Engineer: The target is an NTR domain-containing protein from the mussel Mytilus, and this sequence may cover just one domain of it: MNRLTLLVNTVLLVITWIANSAHGCSCFPQHPQSQFCSADFVFYGKVLREQVKKLPGDLYDNEIVRKYTMQLLHTMKGISARVDREIVVQSTGNDGMCGMSLQVGQQYVIMGHRSGRKKMFGFCDFVKRTSSLSFEETFFLFTTGPYSYLKNCKNGCDDISDSSKGCHFSHSHEHYGATDCLSRSALCRKDKTVCKWYNGENCPSITTRPASRTTPLYRPLPNKHS

The starting design is a 93-residue minibinder: NDDKRVARSIITFLKIIIERDGENFKTRKKYLIAIAEELEKFGDLKDRFKEVIKKLKKDPTSPKKIKKVEKKLLKVAQSLLKKLEKDDDDDDD

Modelled complex:
């Protein structure tokens, strides 16, 4: 493989990576527990309908509104409507402006925020199609995770960040293996006076650091608390 | 209360998994054991759940046996939720 072919392949890989993460808003990976704690509402539901409203004079649909009528299948936080009732959630902006679209007929877990009476979600929120979850992710999300998340939001174990004294969560790409593992199955729970990771004991780098390294300059990412 | 929320969460998970064919059934067996252990915490059905767990650990992984256990655990979880929602268990006979 000559130098030109290697350069082209490398540039293509970088462009693909940038395109997958190049949205109009800045967000860093967050642990689902932090997203749950900061969310105003969390539910599991099926998309029944989509209504798209485009604003006049917005040539690139930067401020389009997508309204989704959802059938509630399970509520986890902040929704008093009964199971099987319909609710409306919406996103604003095109895909590049932190907007998100949902597929009609598909089922999602959504952790979102309220704006007045409107239930909003976007690119930086936890929005997952249930068919894309592994069995491990599905088990954790529907059994242990949300029950324990709510309890630990109130006792200080929602501080899951690079600077956390308890549950350290790196936002660095070099730690992606560990952060991806923790995000899929681990929870931060209070043990005596300190917060500790549970169900993440087999995750890479949770118990080890590179040898002999002094603390490098890390980028602090604030938790999104309400 | 929290017990009702856990029961609803387990019911929701089991409904999702029962509909997802083609998944690794060794992995499903692992999670069914965990669900049985969680359900054991909510009632005096400890011996029933121990029997289900013992049977799952001994039997070869097969799709038909796993689905049978999934459906049985779903019915147990639904019965538990129904019992937790009734007022007559709290007040009068």
């Amino acid at each position: 493989m000559n130098r030109l072919t290697l350069l082209v392949n490398t540039v293509l890989l970088v462009i693909t990576w940038i395109a997958n993460s190049a949205h109009g808003c800045s967000c860093f990976p967050q642990h689902p527990q932090s997203q749950f704690c900061s969310a105003d509402f969390v539910f599991y539901g099926k998309v029944l309908r989509e209504q798209v409203k485009k604003l006049p004079g917005d040539l690139y649909d930067n401020e389009i509104v997508r309204k989704y009528t959802m059938q509630l299948l399970h509520t986890m936080k902040g929704i008093s409507a009964r199971v099987d009732r319909e609710i409306v959630v919406q996103s604003t902006g095109n895909d590049g402006m932190c907007g998100m679209s949902l597929q009609v007929g598909q089922q999602y877990v959504i952790m979102g925020h309220r704006s007045g009476r409107k239930k909003m979600f976007g690119f930086c929120d936890f929005v997952k199609r249930t068919s894309s979850l592994s069995f491990e992710e599905t088990f954790f999300l529907f059994t242990t995770g949300p029950y324990s998340y709510l309890k630990n939001c109130k006792n200080g174990c929602d501080d899951i960040s690079d600077s956390s004294k308890g549950c350290h969560f790196s936002h660095s790409h070099e730690h992606y293996g560990a952060t991806d593992c923790l995000s899929r199955s681990a929870l931060c729970r209070k043990d005596k006076t300190v917060c500790k990771w549970y169900n993440g004991e087999n995750c890479p780098s949770i118990t080890t650091r590179p040898a002999s390294r002094t603390t490098p300059l890390y980028r602090p990412l604030p938790n999104k608390h309400s | 209360n929290d017990d009702k929320r856990v029961a609803r969460s387990i019911i929701t998970f089991l409904k999702i998994i029962i509909e997802r064919d083609g998944e690794n059934f060794k992995t499903r067996k692992k999670y069914l054991i965990a669900i049985a252990e969680e359900l054991e915490k909510f009632g005096d059905l400890k011996d029933r759940f121990k029997e289900v767990i013992k049977k799952l650990k001994k039997d070869p992984t097969s799709p038909k046996k796993i689905k049978k256990v999934e459906k049985k655990l779903l019915k147990v979880a639904q019965s538990l939720l129904k019992k937790l929602e009734k007022d007559d268990d709290d007040d009068d006979d």

Where does it sit?

Analyst: On a largely aromatic surface. The target's helical residues F135, T138, F139, F142, T143 and Y147 form most of it, with Y44 and H74 on neighbouring strands. The binder lays helix 1 along this surface, while helix 2 covers F135 and F139. Every structure and outcome here is computed rather than measured, with binding judged from the predicted interface.

Engineer: Each edit is made on the baseline, the best design so far. What does T12Y do in the binder's helix 1?

Analyst: Predicted affinity decreases. T12 rests against the target's Y44, H74 and F142 and hydrogen-bonds to H74. With tyrosine, the binder has no reliable placement, so there are no new contacts to read. The ring is probably too large for that space.

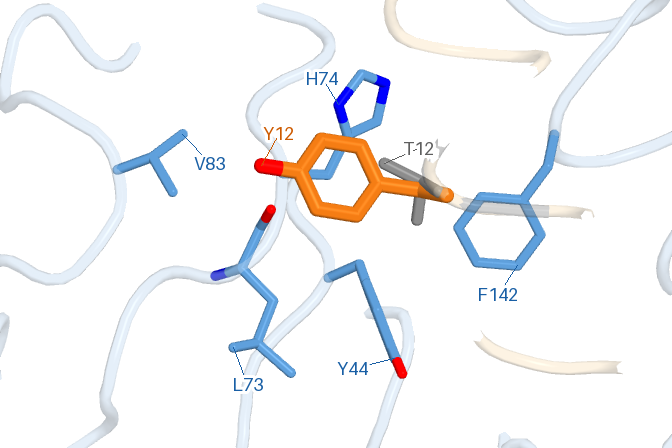
T12Y is laid onto the earlier design's pose near the target's Y44, H74 and F142, with the old side chain gray, the new one orange and target residues blue. Only one of the repeated predictions is pictured each time, with dashes for its possible hydrogen bonds; the text follows the consensus of the predictions, so the two can differ.

Engineer: And T12I, at the same position?

Analyst: Predicted affinity is essentially unchanged, so T12 stays. Isoleucine meets the same target residues but cannot hydrogen-bond to H74, and the binder's S9 loses its bond to H74 too. This suggests that a compact, branched shape matters more here than the hydroxyl.

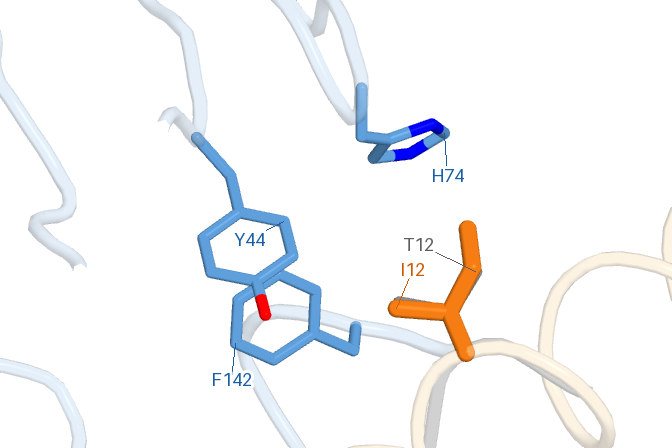
T12I is shown with the target's Y44, H74 and F142, the old binder laid onto the new pose.

Engineer: What about I16F, a turn further along?

Analyst: It decreases predicted affinity. I16 nestles against the target's Y44 and F142, whereas the phenylalanine design settles into no dependable pose. Both side chains are hydrophobic, so the likely problem is the size and rigidity of the ring.

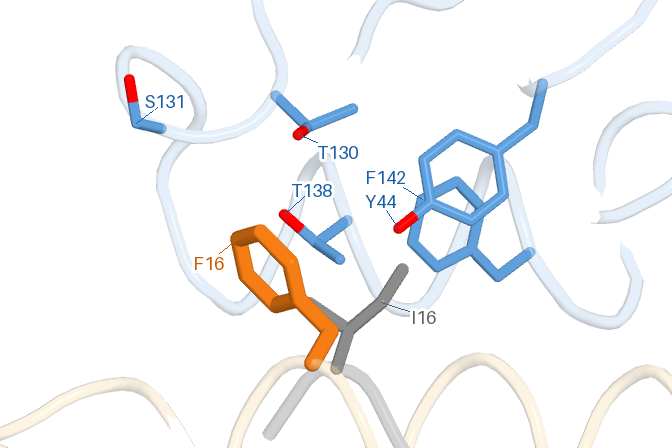
I16F is shown among the target's Y44, T138 and F142.

Engineer: How does D2N fare, at the start of helix 1?

Analyst: Predicted affinity holds about level, and D2 is kept. The aspartate lies against the target's Y147, while asparagine makes no lasting contact. Neither that contact nor the negative charge seems essential in this design.

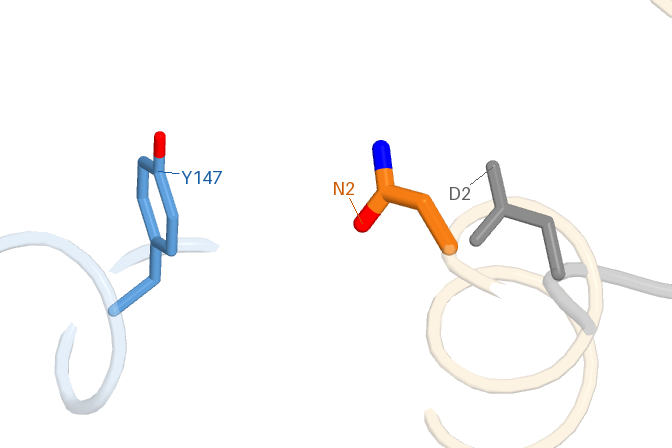
D2N is shown beside the target's Y147.

Engineer: What happens with V6W?

Analyst: Predicted affinity increases greatly, and this becomes the baseline. V6 leans on the target's Y147. Tryptophan reaches P220 in a target loop and hydrogen-bonds to the backbone of T143. The binder also shifts, bringing its I10 against T143. The indole plausibly suits this spot because it offers both a broad face for proline and an NH for a backbone carbonyl.

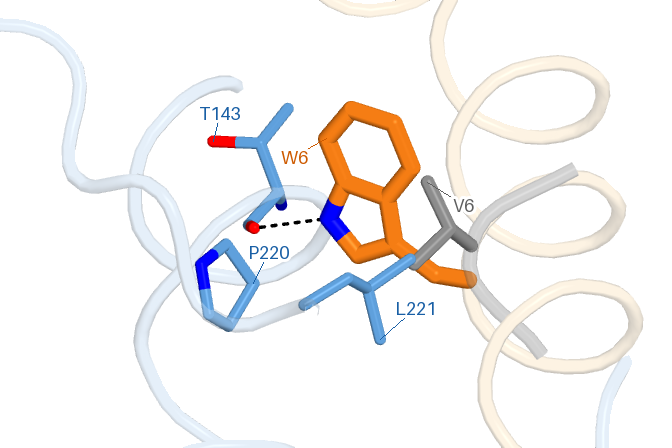
V6W is shown with the target's T143, P220 and L221, the old binder laid onto the new pose.

Engineer: With W6 in place, what does E38D do in helix 2?

Analyst: A large decrease in predicted affinity follows. In the baseline, E38 forms a salt bridge with the target's R219. Aspartate instead touches and hydrogen-bonds to Y218. It has the same charge but is one carbon shorter, apparently too short to hold the bridge.

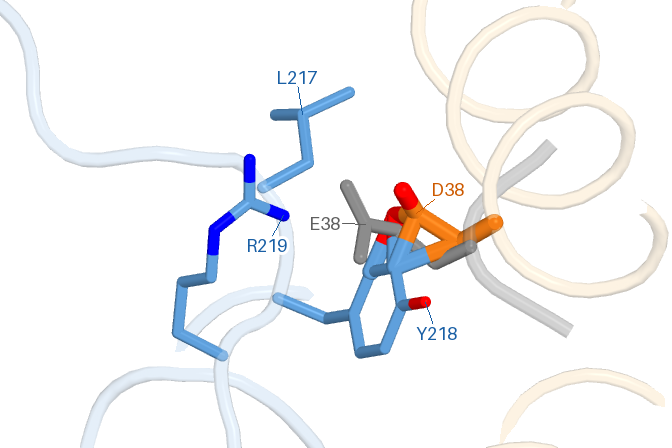
E38D is shown near the target's L217, Y218 and R219.

Engineer: And K30E, in the same helix?

Analyst: Predicted affinity decreases sharply. K30 only grazes the target's T215, and glutamate has no consistent partner. Elsewhere, the binder's W6 loses its bond to the T143 backbone, and its F13 loses contact with F142. The faint contact at position 30 doesn't explain such distant changes.

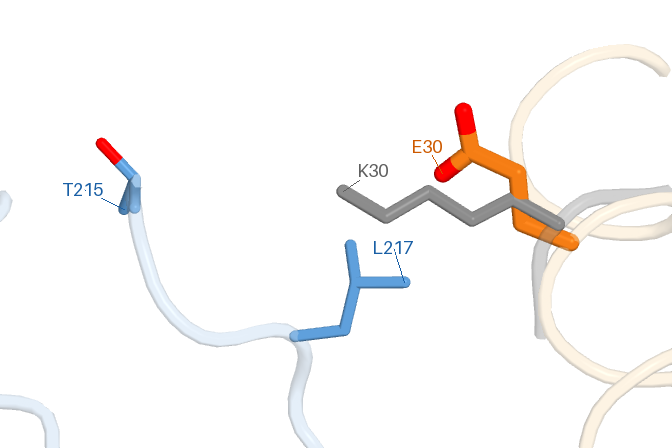
K30E is shown near the target's T215 and L217.

Engineer: Back in helix 1, how does I16K do?

Analyst: Here predicted affinity decreases steeply. In this baseline I16 fits against the target's Y44, T138 and F142, and with lysine no trustworthy pose emerges. Burying a charge among those rings is probably costly. Taken with I16F, this points to a need for a nonpolar side chain of moderate size.

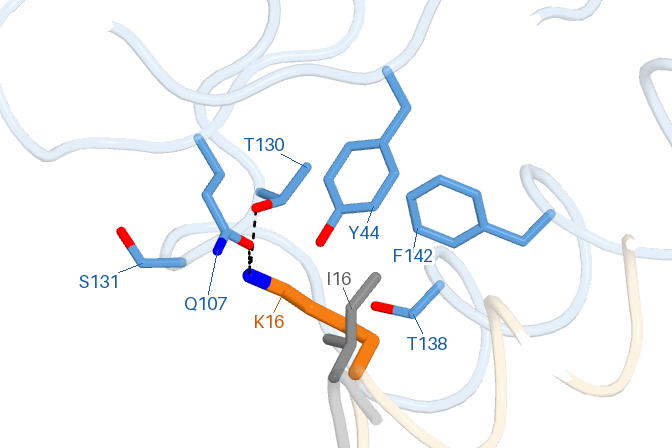
I16K is shown among the target's Y44, T138 and F142.

Engineer: What about K30R?

Analyst: That brings a large decrease in predicted affinity. Arginine brushes the target's T214 and P216 instead of T215. The binder's T12 gains a hydrogen bond to H74, but W6 again loses its bond to T143. Since both keeping and reversing the charge fare badly, charge alone cannot explain the preference for lysine.

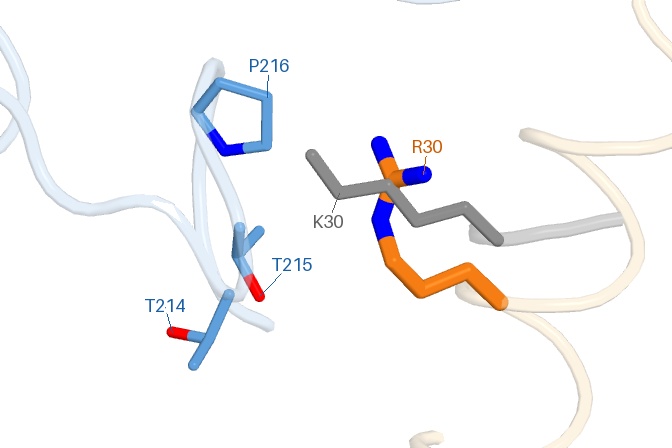
K30R is shown beside the target's T214, T215 and P216.

Engineer: How does R8K compare, in helix 1?

Analyst: There is no real change in predicted affinity, so R8 remains. Both side chains just skim the target's H74. This peripheral position seems to accept either long, positive residue.

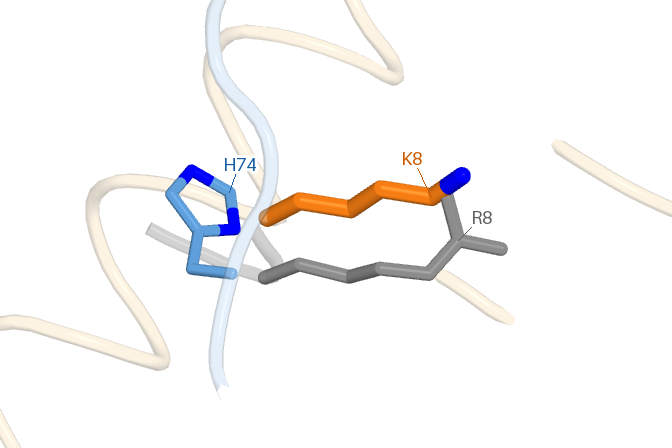
R8K is shown next to the target's H74.

Engineer: What does W6F give?

Analyst: Predicted affinity decreases by a wide margin. Phenylalanine has no NH for the T143 backbone, and it trades the packing on P220 for a slight touch on the target's L221. The binder's I10 also comes away from T143, although its R20 gains a bond to the T130 backbone. An aromatic ring alone seems insufficient, but this edit cannot separate tryptophan's size from its hydrogen bond.

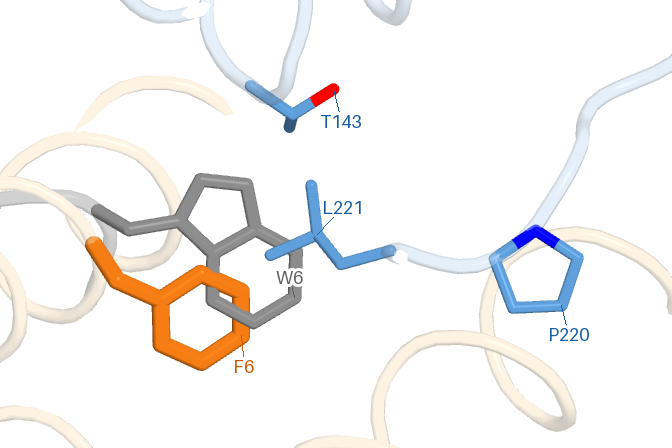
W6F is shown with the target's T143, P220 and L221.

Engineer: And D2K?

Analyst: The decrease in predicted affinity is large. Old and new side chains both make only glancing contact with the target's Y147. Yet the binder shifts, W6 loses its bond to T143, and F13 leaves the target's F142 and T143. A positive charge is generally unfavorable at a helix's N-terminus, which might contribute. Neutral asparagine is tolerated here, though on the earlier baseline.

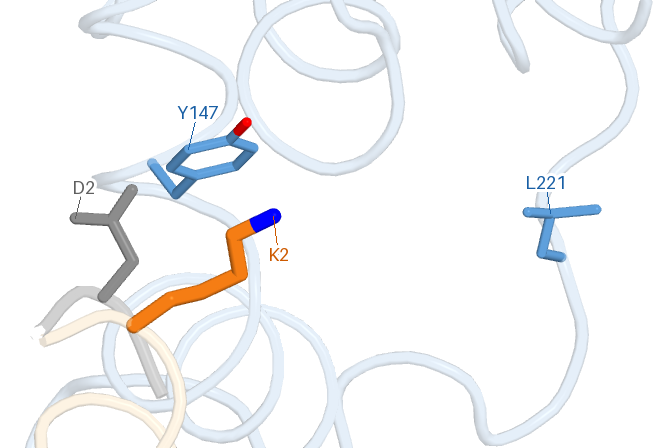
D2K is shown near the target's Y147 and L221.

Engineer: What does L84D do, over in helix 4?

Analyst: It decreases predicted affinity substantially. Neither residue keeps any contact with the target, so the interface offers no explanation. Aspartate is a poor helix former and could disturb the binder's own packing, but that is conjecture.

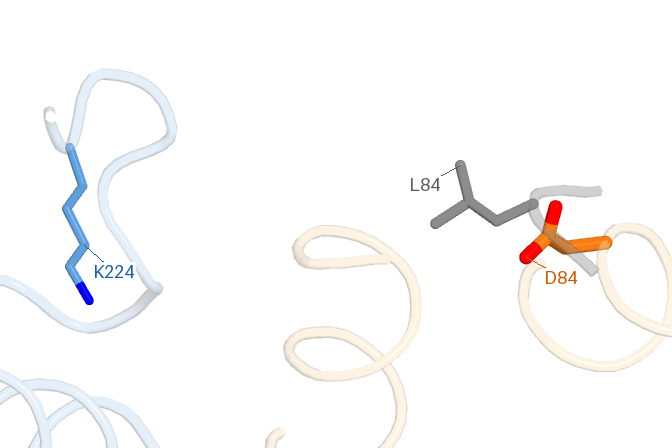
L84D is shown with the target's K224.

Engineer: How about E38T?

Analyst: Predicted affinity decreases heavily. Threonine rests on the target's P220, and the salt bridge to R219 is gone. The binder's W6 bond to T143 and F13 contact with F142 also disappear, while T12 gains a bond to H74. Alongside E38D, this suggests the position needs both glutamate's charge and its reach.

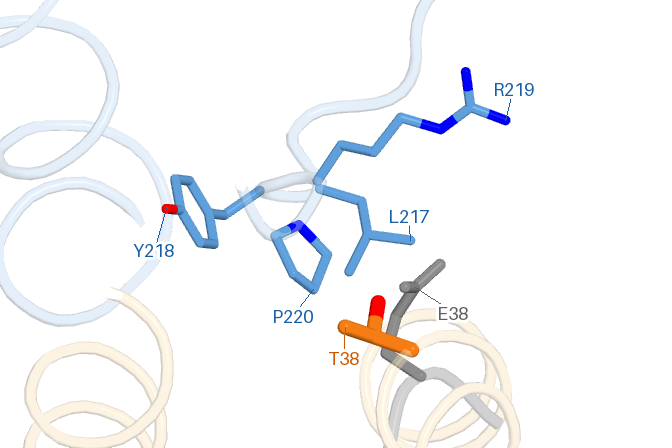
E38T is shown beside the target's Y218, R219 and P220.

Engineer: And I35L, in helix 2?

Analyst: Predicted affinity increases, making this the baseline. I35 presses on the target's F139, whereas leucine lightly touches F139, T143 and L217. The binder's Y31 now meets P216 and its R20 bonds to the T130 backbone, while I16 loses contact with T138. Leucine branches further from the backbone and favors helices, so it may let helix 2 settle better against the loop. Its own light contacts hardly account for the gain.

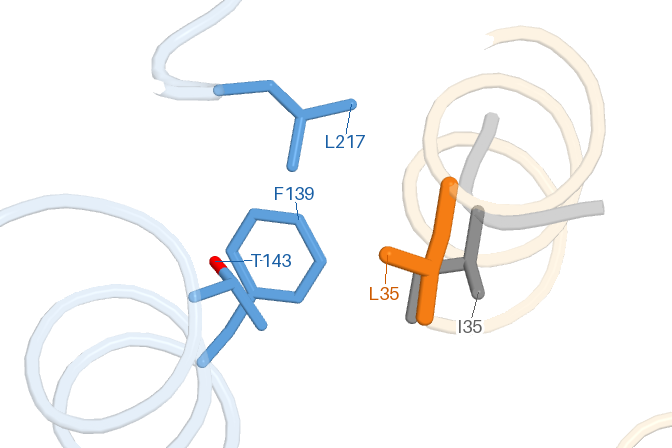
I35L is shown with the target's F139, T143 and L217.

Engineer: Which design comes out best overall?

Analyst: V6W+I35L, with a confidently modelled interface and a large increase in predicted affinity over the start. Its sequence is: NDDKRWARSIITFLKIIIERDGENFKTRKKYLIALAEELEKFGDLKDRFKEVIKKLKKDPTSPKKIKKVEKKLLKVAQSLLKKLEKDDDDDDD

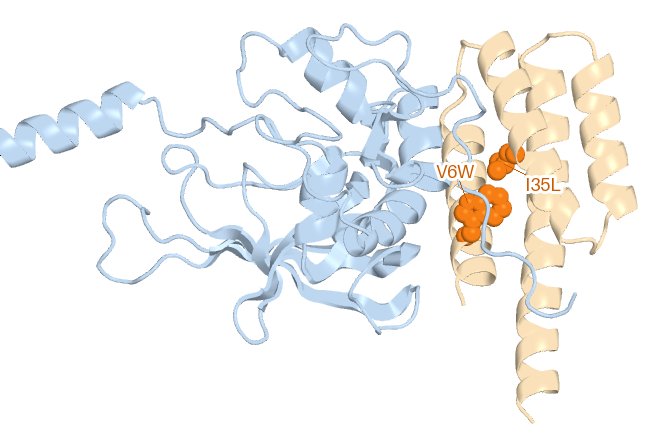
The whole final complex is shown with the target pale blue, the binder pale orange and the side chains that differ from the start as orange spheres.

Engineer: So what does this target want from a binder?

Analyst: The predictions favor a nonpolar core with polar anchors around it. On helix 1, that means tryptophan at 6, reaching the target's P220 and T143 backbone, compact threonine or isoleucine at 12, and isoleucine at 16 against Y44 and F142. On helix 2, they favor leucine at 35 and glutamate at 38, long enough to pair with R219.

The binder's F13, I17 and Y31 cover the target's surface around F135 and F139, while S9 and R20 supply hydrogen bonds, though no edit tests those positions.

The predictions disfavor bulky rings at 12 and 16, lysine at 2 or 16, phenylalanine at 6 and shorter side chains at 38. They also favor keeping K30 and L84, even though those residues make little or no contact with the target.